The target is an ankyrin repeat domain-containing protein from Legionellales.

Target sequence: MTLFPKAQRLEILLGQNFSSKTIFHAIAKYPENINNILSLLPEEHWLESFSTQDDAGNTVFHYAAQYPDSFGRILALLSNEQCLEMLKITNNSSSSVLSRVTDDDKNIEMISKRLPLFKIPPKASDRPPLQ

Starting minibinder sequence: SRNFFEDLLDFFEKNKGKKLTYEEVKEEIADIARKYYGDPDDDTLELVEDIADNFRGQSSLTVTN

Here is the predicted structure of the unmutated complex.
Amino acid sequence: MTLFPKAQRLEILLGQNFSSKTIFHAIAKYPENINNILSLLPEEHWLESFSTQDDAGNTVFHYAAQYPDSFGRILALLSNEQCLEMLKITNNSSSSVLSRVTDDDKNIEMISKRLPLFKIPPKASDRPPLQ
Amino acid sequence: SRNFFEDLLDFFEKNKGKKLTYEEVKEEIADIARKYYGDPDDDTLELVEDIADNFRGQSSLTVTN
Repeated sequence: MTLFPKAQRLEILLGQNFSSKTIFHAIAKYPENINNILSLLPEEHWLESFSTQDDAGNTVFHYAAQYPDSFGRILALLSNEQCLEMLKITNNSSSSVLSRVTDDDKNIEMISKRLPLFKIPPKASDRPPLQ
Repeated sequence: SRNFFEDLLDFFEKNKGKKLTYEEVKEEIADIARKYYGDPDDDTLELVEDIADNFRGQSSLTVTN
């Protein structure tokens, strides 16, 4: 039985490497490439792709959080409930996606507006050192 | 219309099960990137390396040193 081209393509897009990373982890910092690759992935697989954790426990969002344009683009594709779930995911160092968001007023404002009951931690530069 | 990732996926589908060296994979990705982004600048070369590195150890592909 031969796989259809779309099934084989899906296998590649969702496949994990030796570090358990998908291609989405690799391109997390490139905002235009995120849009282009998502056009090839059926929407029912988007949340699975964004929630996949690599060997460090990081999702695409942990890496994208340092790149405001990538981060904003991915969040804009998700419902408010999906955003809340993604922002709470912690890696193996107990670092949540939200804790890694850089100081970008657009993304902080968007999160505050969409998730008003979700408390946004202070900016990393304003936080006391971890004890 | 076609984008970089459609050609990229075609390349990996065509070579499923083949043993490719990392340098071979990187060169092919760079050739595809030239088609869509022109002569590579540092950012494009970084993208090419990030993608090539990611396919080390994917179960559907064998990328060797």

All structures here are computed, and each effect on binding is a prediction from the modelled interface rather than a measurement.

Q: Is complex formation with the target predicted to be favoured or disfavoured by D43E+L47I+S60D in the starting binder?

A: Strongly disfavoured. In helix 3, binder L47 packs against target Y30 and N33 and hydrogen-bonds to Y30 through its backbone, whereas I47 keeps only the Y30 packing. E43 also leans on Y30, but loop residue D60 brings a negative charge near target E11. Poorer seating of helix 3 and charge repulsion may both contribute. The starting design remains the current lead.

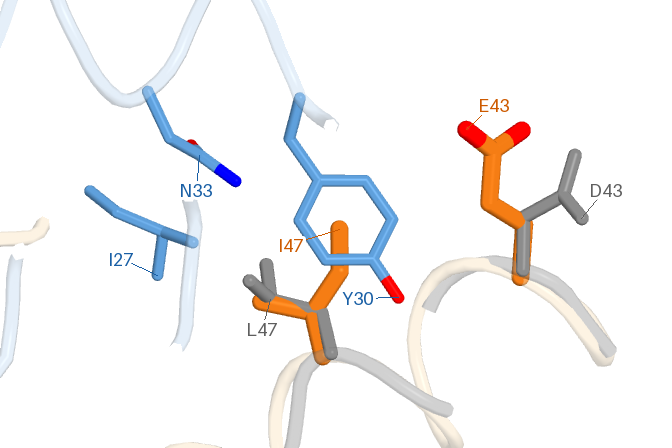
Binder L47I and D43E near target I27, Y30 and N33, with old side chains gray, new ones orange and target residues blue. Throughout, dashed lines are the polar contacts of just the one model drawn; a bond that most other predictions lack is treated as absent in the text.

Q: If the current lead carried K16P+N54F+Q58L, would its predicted binding get stronger?

A: Yes, it would, and all three substitutions are carried forward. At the end of helix 3, binder N54 has a backbone hydrogen bond to target N17 and touches A26, while the larger F54 spreads across N17, K21, T22, I23 and A26. Loop residue L58 trades glutamine's hydrogen bond to target G15 for packing on F4 and G15 through N17. P16 gives up a salt bridge to target E11 and moves from Q8 to P5. Broader nonpolar contact plausibly helps, although the pose shifts and no substitution is tested alone.

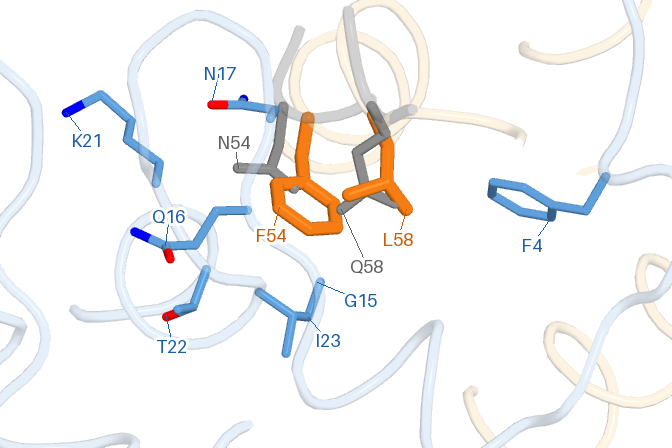
Binder N54F and Q58L with target F4, G15, Q16, N17, K21, T22 and I23.

Q: Tell me whether the F5W+L9H+T62R variant is expected to gain or lose affinity for the target.

A: It loses predicted affinity, so the current lead stands. In helix 1, W5 keeps most of phenylalanine's packing and hydrogen-bonds to target N33. Binder L9 lies against target R9, I12 and L13, while the more polar H9 leaves L13 for Q8 and bonds to the R9 backbone. R62 makes no lasting contact. The pose shifts, breaking binder N3's hydrogen bonds and D10's salt bridge. Histidine may suit this greasy patch poorly.

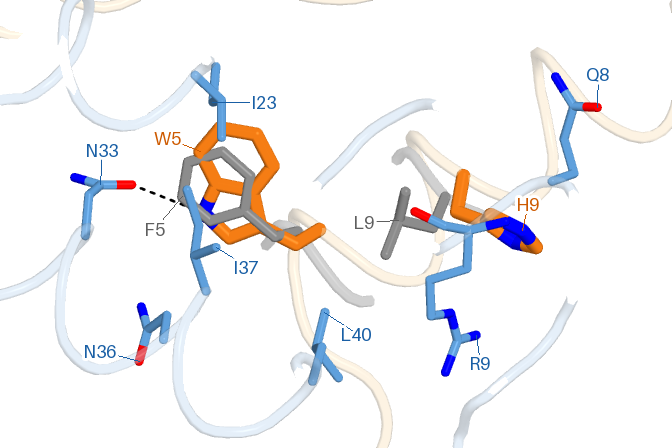
Binder F5W and L9H among target Q8, R9, I23, N33, N36, I37 and L40.

Q: Explain what E6R does to the modelled binding of the current lead.

A: It leaves binding about the same and is not kept. Both side chains rest on target L40 from helix 1, probably through their aliphatic stems. Arginine puts a positive charge near target R9 and the pose shifts, with no clear net cost.

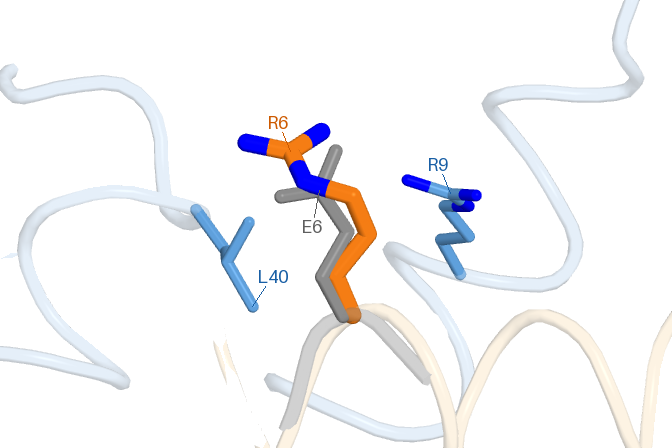
Binder E6R beside target R9 and L40.

Q: Do the predictions favour or disfavour complex formation with F11M+F12L+E13I+L58F?

A: Neither; formation is essentially unaffected, and the current lead stays. Binder positions 11 and 12 in helix 1 let go of target L3 and F4, and L12 settles on target I12. Isoleucine at 13 replaces the salt bridge to target R9 with packing on F4, Q8, R9 and I12. F58 exchanges target F4 for I12. The gains and losses in this shifted pose seem to cancel.

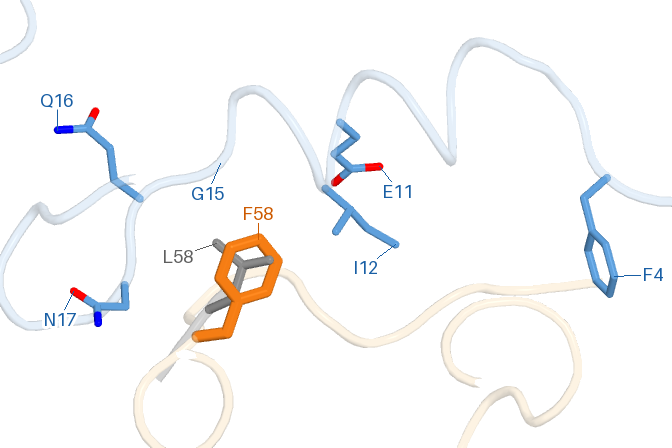
Binder L58F with target F4, E11, I12, G15, Q16 and N17.

Q: If the current lead carried T62N, would its binding be expected to get stronger?

A: Yes, predicted binding strengthens, and T62N is carried forward. Neither residue at this loop position holds a contact with the target. The pose shifts: binder F12 moves from target L3 and F4 to I12, and the backbones of binder D53 and F54 bond to target N17. E6R produces the same changes without benefit, so these contacts do not explain the gain.

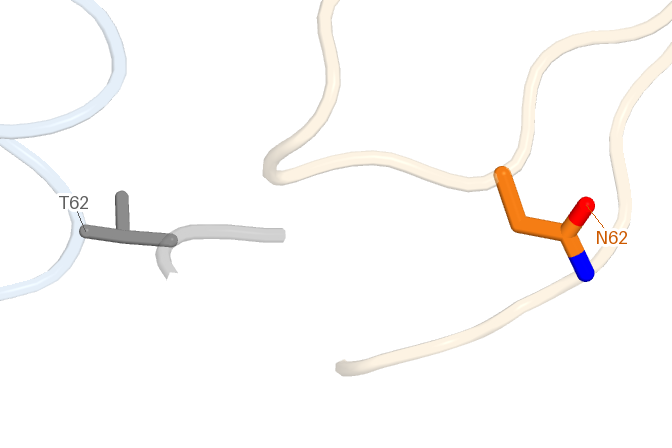
Binder T62N, with the old binder laid onto the new pose and no target residue close enough to draw.

Q: Tell me whether the D43Y variant gains or loses predicted affinity.

A: Neither; it is about level with the current lead and is set aside. Binder D43 in helix 3 has no consistent partner, while tyrosine packs against target Y30. Aromatic rings pair readily, but this added contact brings no evident advantage alone.

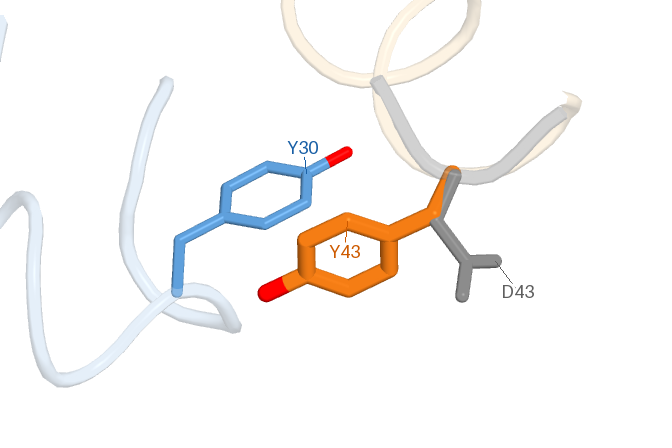
Binder D43Y next to target Y30.

Q: Explain what N3Q+E13D+R56H does to predicted binding.

A: It impairs binding, so the current lead is retained. Binder N3, just before helix 1, hydrogen-bonds to target S39 and the N36 backbone, and the longer Q3 loses both partners. D13 keeps the salt bridge to target R9, and H56 keeps the backbone bond to target F18, but neither still packs on its partner. Binder Y37 and L47 also lose hydrogen bonds. Side-chain length may matter even when the chemistry is similar.

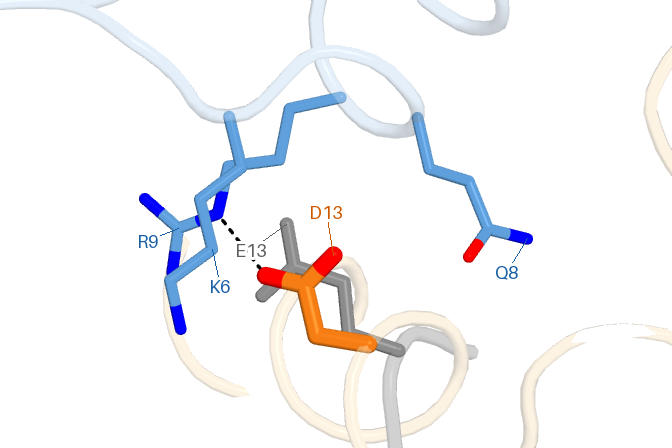
Binder E13D near target K6, Q8 and R9.

Q: Is modelled complex formation favoured or disfavoured by F4M+F5W+E6D+L58M?

A: Neither, and the current lead is unchanged. Binder position 4 only grazes target N33 either way. W5 gains target I23 and a hydrogen bond to N33 but leaves N36. D6 adds a salt bridge to target R9, while M58 loses Q16. Tryptophan is tolerated here, which suggests that it does not by itself account for the loss with F5W+L9H+T62R.

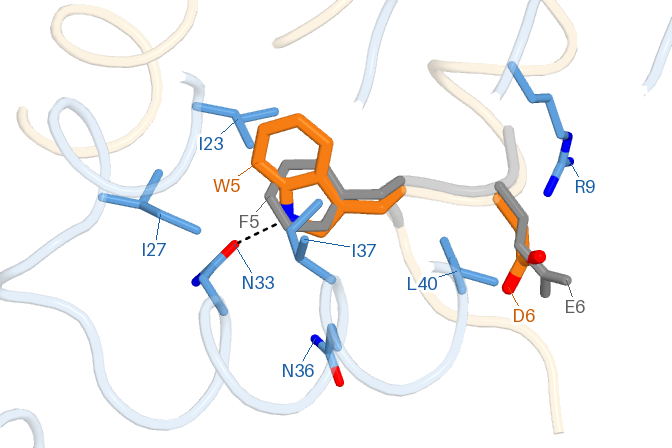
Binder F5W and E6D with target R9, I23, I27, N33, N36, I37 and L40.

Q: If the binder carried E46F+L47E+F54Q+R56G, would its computed binding get stronger?

A: No, it would weaken sharply instead, leaving the current lead in place. All four substitutions lie in helix 3. F46 exchanges the salt bridge to target K29 for packing on Y30 and N33, while charged E47 scarcely reaches Y30, and binder D50 loses its hold there too. Q54 adds hydrogen bonds but no longer covers target A26, and G56 releases target F18. As in the first variant, replacing L47 accompanies a large drop, suggesting that leucine helps seat this helix, though it is never changed alone.

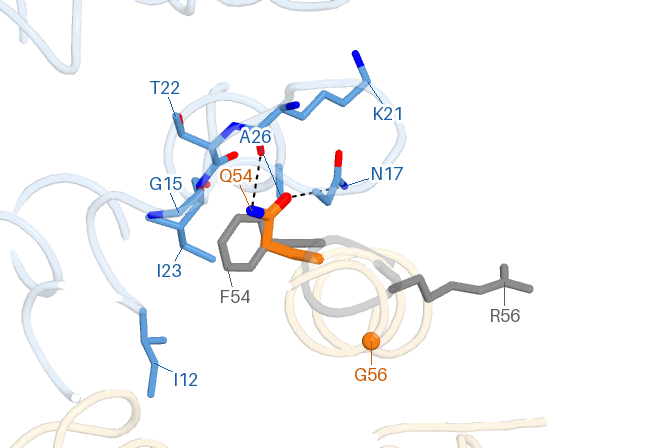
Binder F54Q and R56G with target I12, G15, N17, K21, T22, I23 and A26.

Q: Tell me whether the E6Q variant is predicted to gain or lose affinity.

A: Neither; affinity barely moves, and glutamate stays. Glutamine has nearly the same shape and rests on target L40 in the same way, so the charge at binder position 6 appears dispensable.

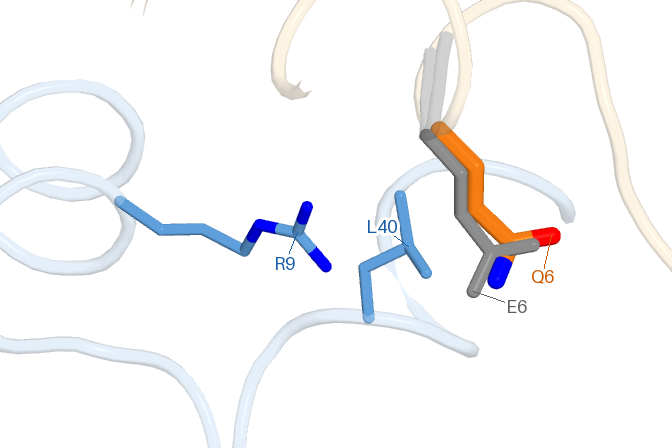
Binder E6Q alongside target R9 and L40.

Q: Explain what P16L is expected to do to binding.

A: It leaves predicted binding much as it is and is not adopted. In the current lead, loop residue P16 stays clear of the target, whereas leucine reaches target Q8. Binder F55 picks up target I23 while F12 loses I12, so contacts seem to be redistributed without net benefit.

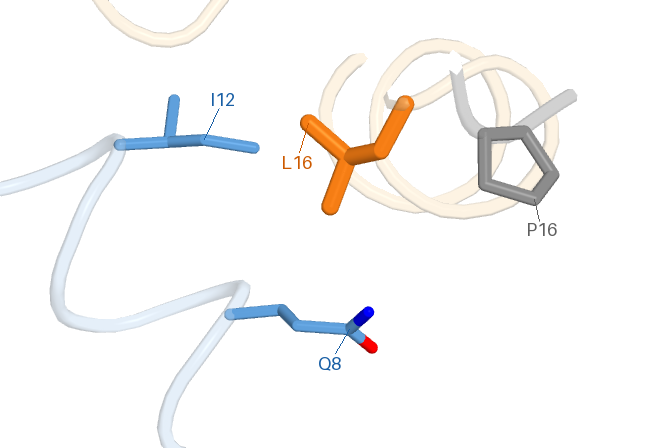
Binder P16L near target Q8 and I12.

Q: Is complex formation computed to be favoured or disfavoured by F5M+L8V+D43Y+S59P?

A: Favoured, and this variant becomes the current lead. Flexible M5 keeps phenylalanine's contacts with target N33, N36 and I37 and swaps I27 for I23. Binder position 8 stays out of contact. Y43 packs on target Y30, and P59 meets target F18, which serine does not. Binder E6 also gains a salt bridge to target R9. Since D43Y is neutral alone, the gain probably needs at least one of the other substitutions.

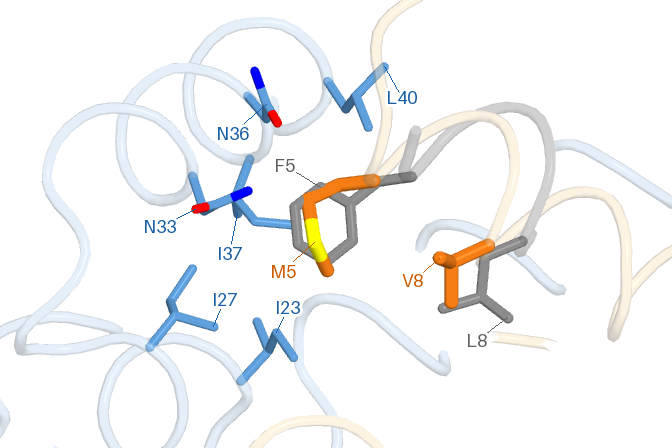
Binder F5M and L8V with target I23, I27, N33, N36, I37 and L40.

Q: If the current lead carried F4M+E46K+I51V+F54Y, would its predicted binding get stronger?

A: No, it would stay about the same, so none of these is kept. Binder positions 4 and 51 only brush the target before and after. K46 forfeits the salt bridge to target K29 but retains its backbone bond to Y30. Y54 covers the same surface as phenylalanine and hydrogen-bonds to the backbones of target I12 and G15. Either ring seems to fit, and the K29 salt bridge looks optional.

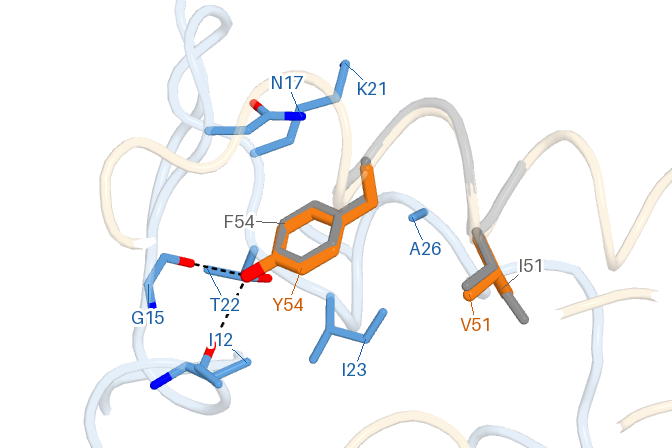
Binder F54Y and I51V with target I12, G15, N17, K21, T22, I23 and A26.

Q: Tell me whether the Y43L+L58I+L61M variant gains or loses modelled affinity.

A: Neither, so the current lead holds. L43 largely gives up tyrosine's packing on target Y30. In the binder's final loop, I58 keeps target N17 but withdraws from I12 and G15, while M61 packs on I12, which leucine only skims. The longer methionine may make up for the lost contact.

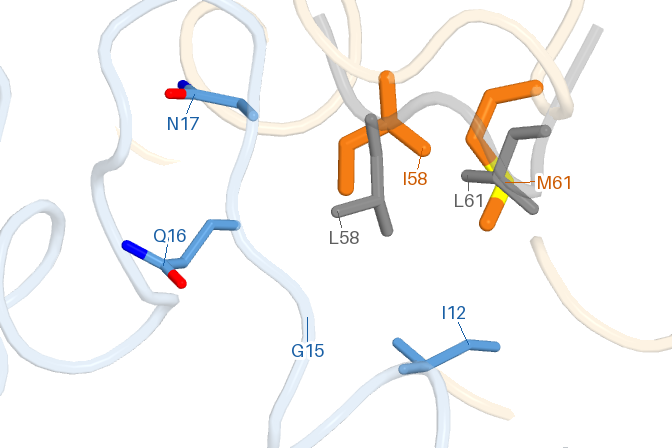
Binder L58I and L61M with target I12, G15, Q16 and N17.

Q: Explain what E6F does to the binder's predicted binding.

A: It leaves binding roughly unchanged and is not kept. Phenylalanine replaces the salt bridge to target R9 with packing on that residue and still touches L40. Binder D10 also loses its salt bridge to R9. The nonpolar contact may offset these losses.

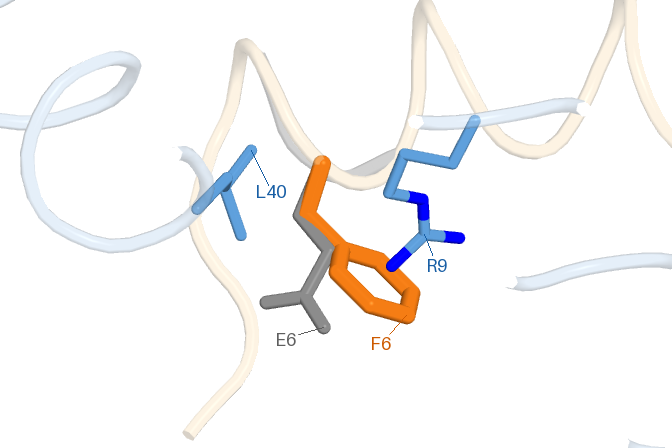
Binder E6F against target R9 and L40.

The best design overall combines K16P+N54F+Q58L, T62N and F5M+L8V+D43Y+S59P. It has a confidently modelled interface and is predicted to bind far better than the start.

Final sequence: SRNFMEDVLDFFEKNPGKKLTYEEVKEEIADIARKYYGDPDDYTLELVEDIADFFRGLPSLNVTN

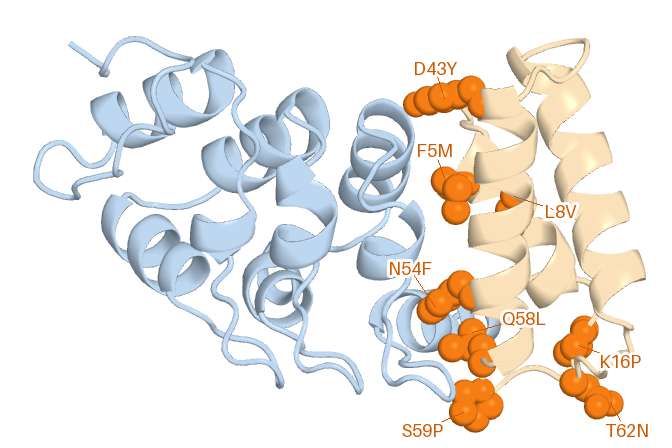
The whole final complex, with the target pale blue, the binder pale orange and side chains that differ from the start as orange spheres.

For this target, the predictions favour nonpolar packing flanked by polar contacts. In binder helix 1, that means methionine or an aromatic residue at position 5, near target I23 and I37, and leucine at 9, against I12 and L13. Binder N3 bonds to target N36 and S39, while acidic residues at 10 and 13 face target R9. Position 6 tolerates charged, polar and aromatic side chains.

In helix 3, the predictions favour keeping binder L47 and D50 against target Y30, with phenylalanine or tyrosine at 54 across N17 and K21 to A26. The following loop suits a hydrophobic residue at 58, proline at 59 beside target F18 and, for unclear reasons, asparagine at 62.

The changes to be wary of are replacing binder L47 or N3, putting polar residues at 9 or 54, and placing an acid at 60 near target E11. Each appears only alongside other substitutions, so its individual cost remains an inference.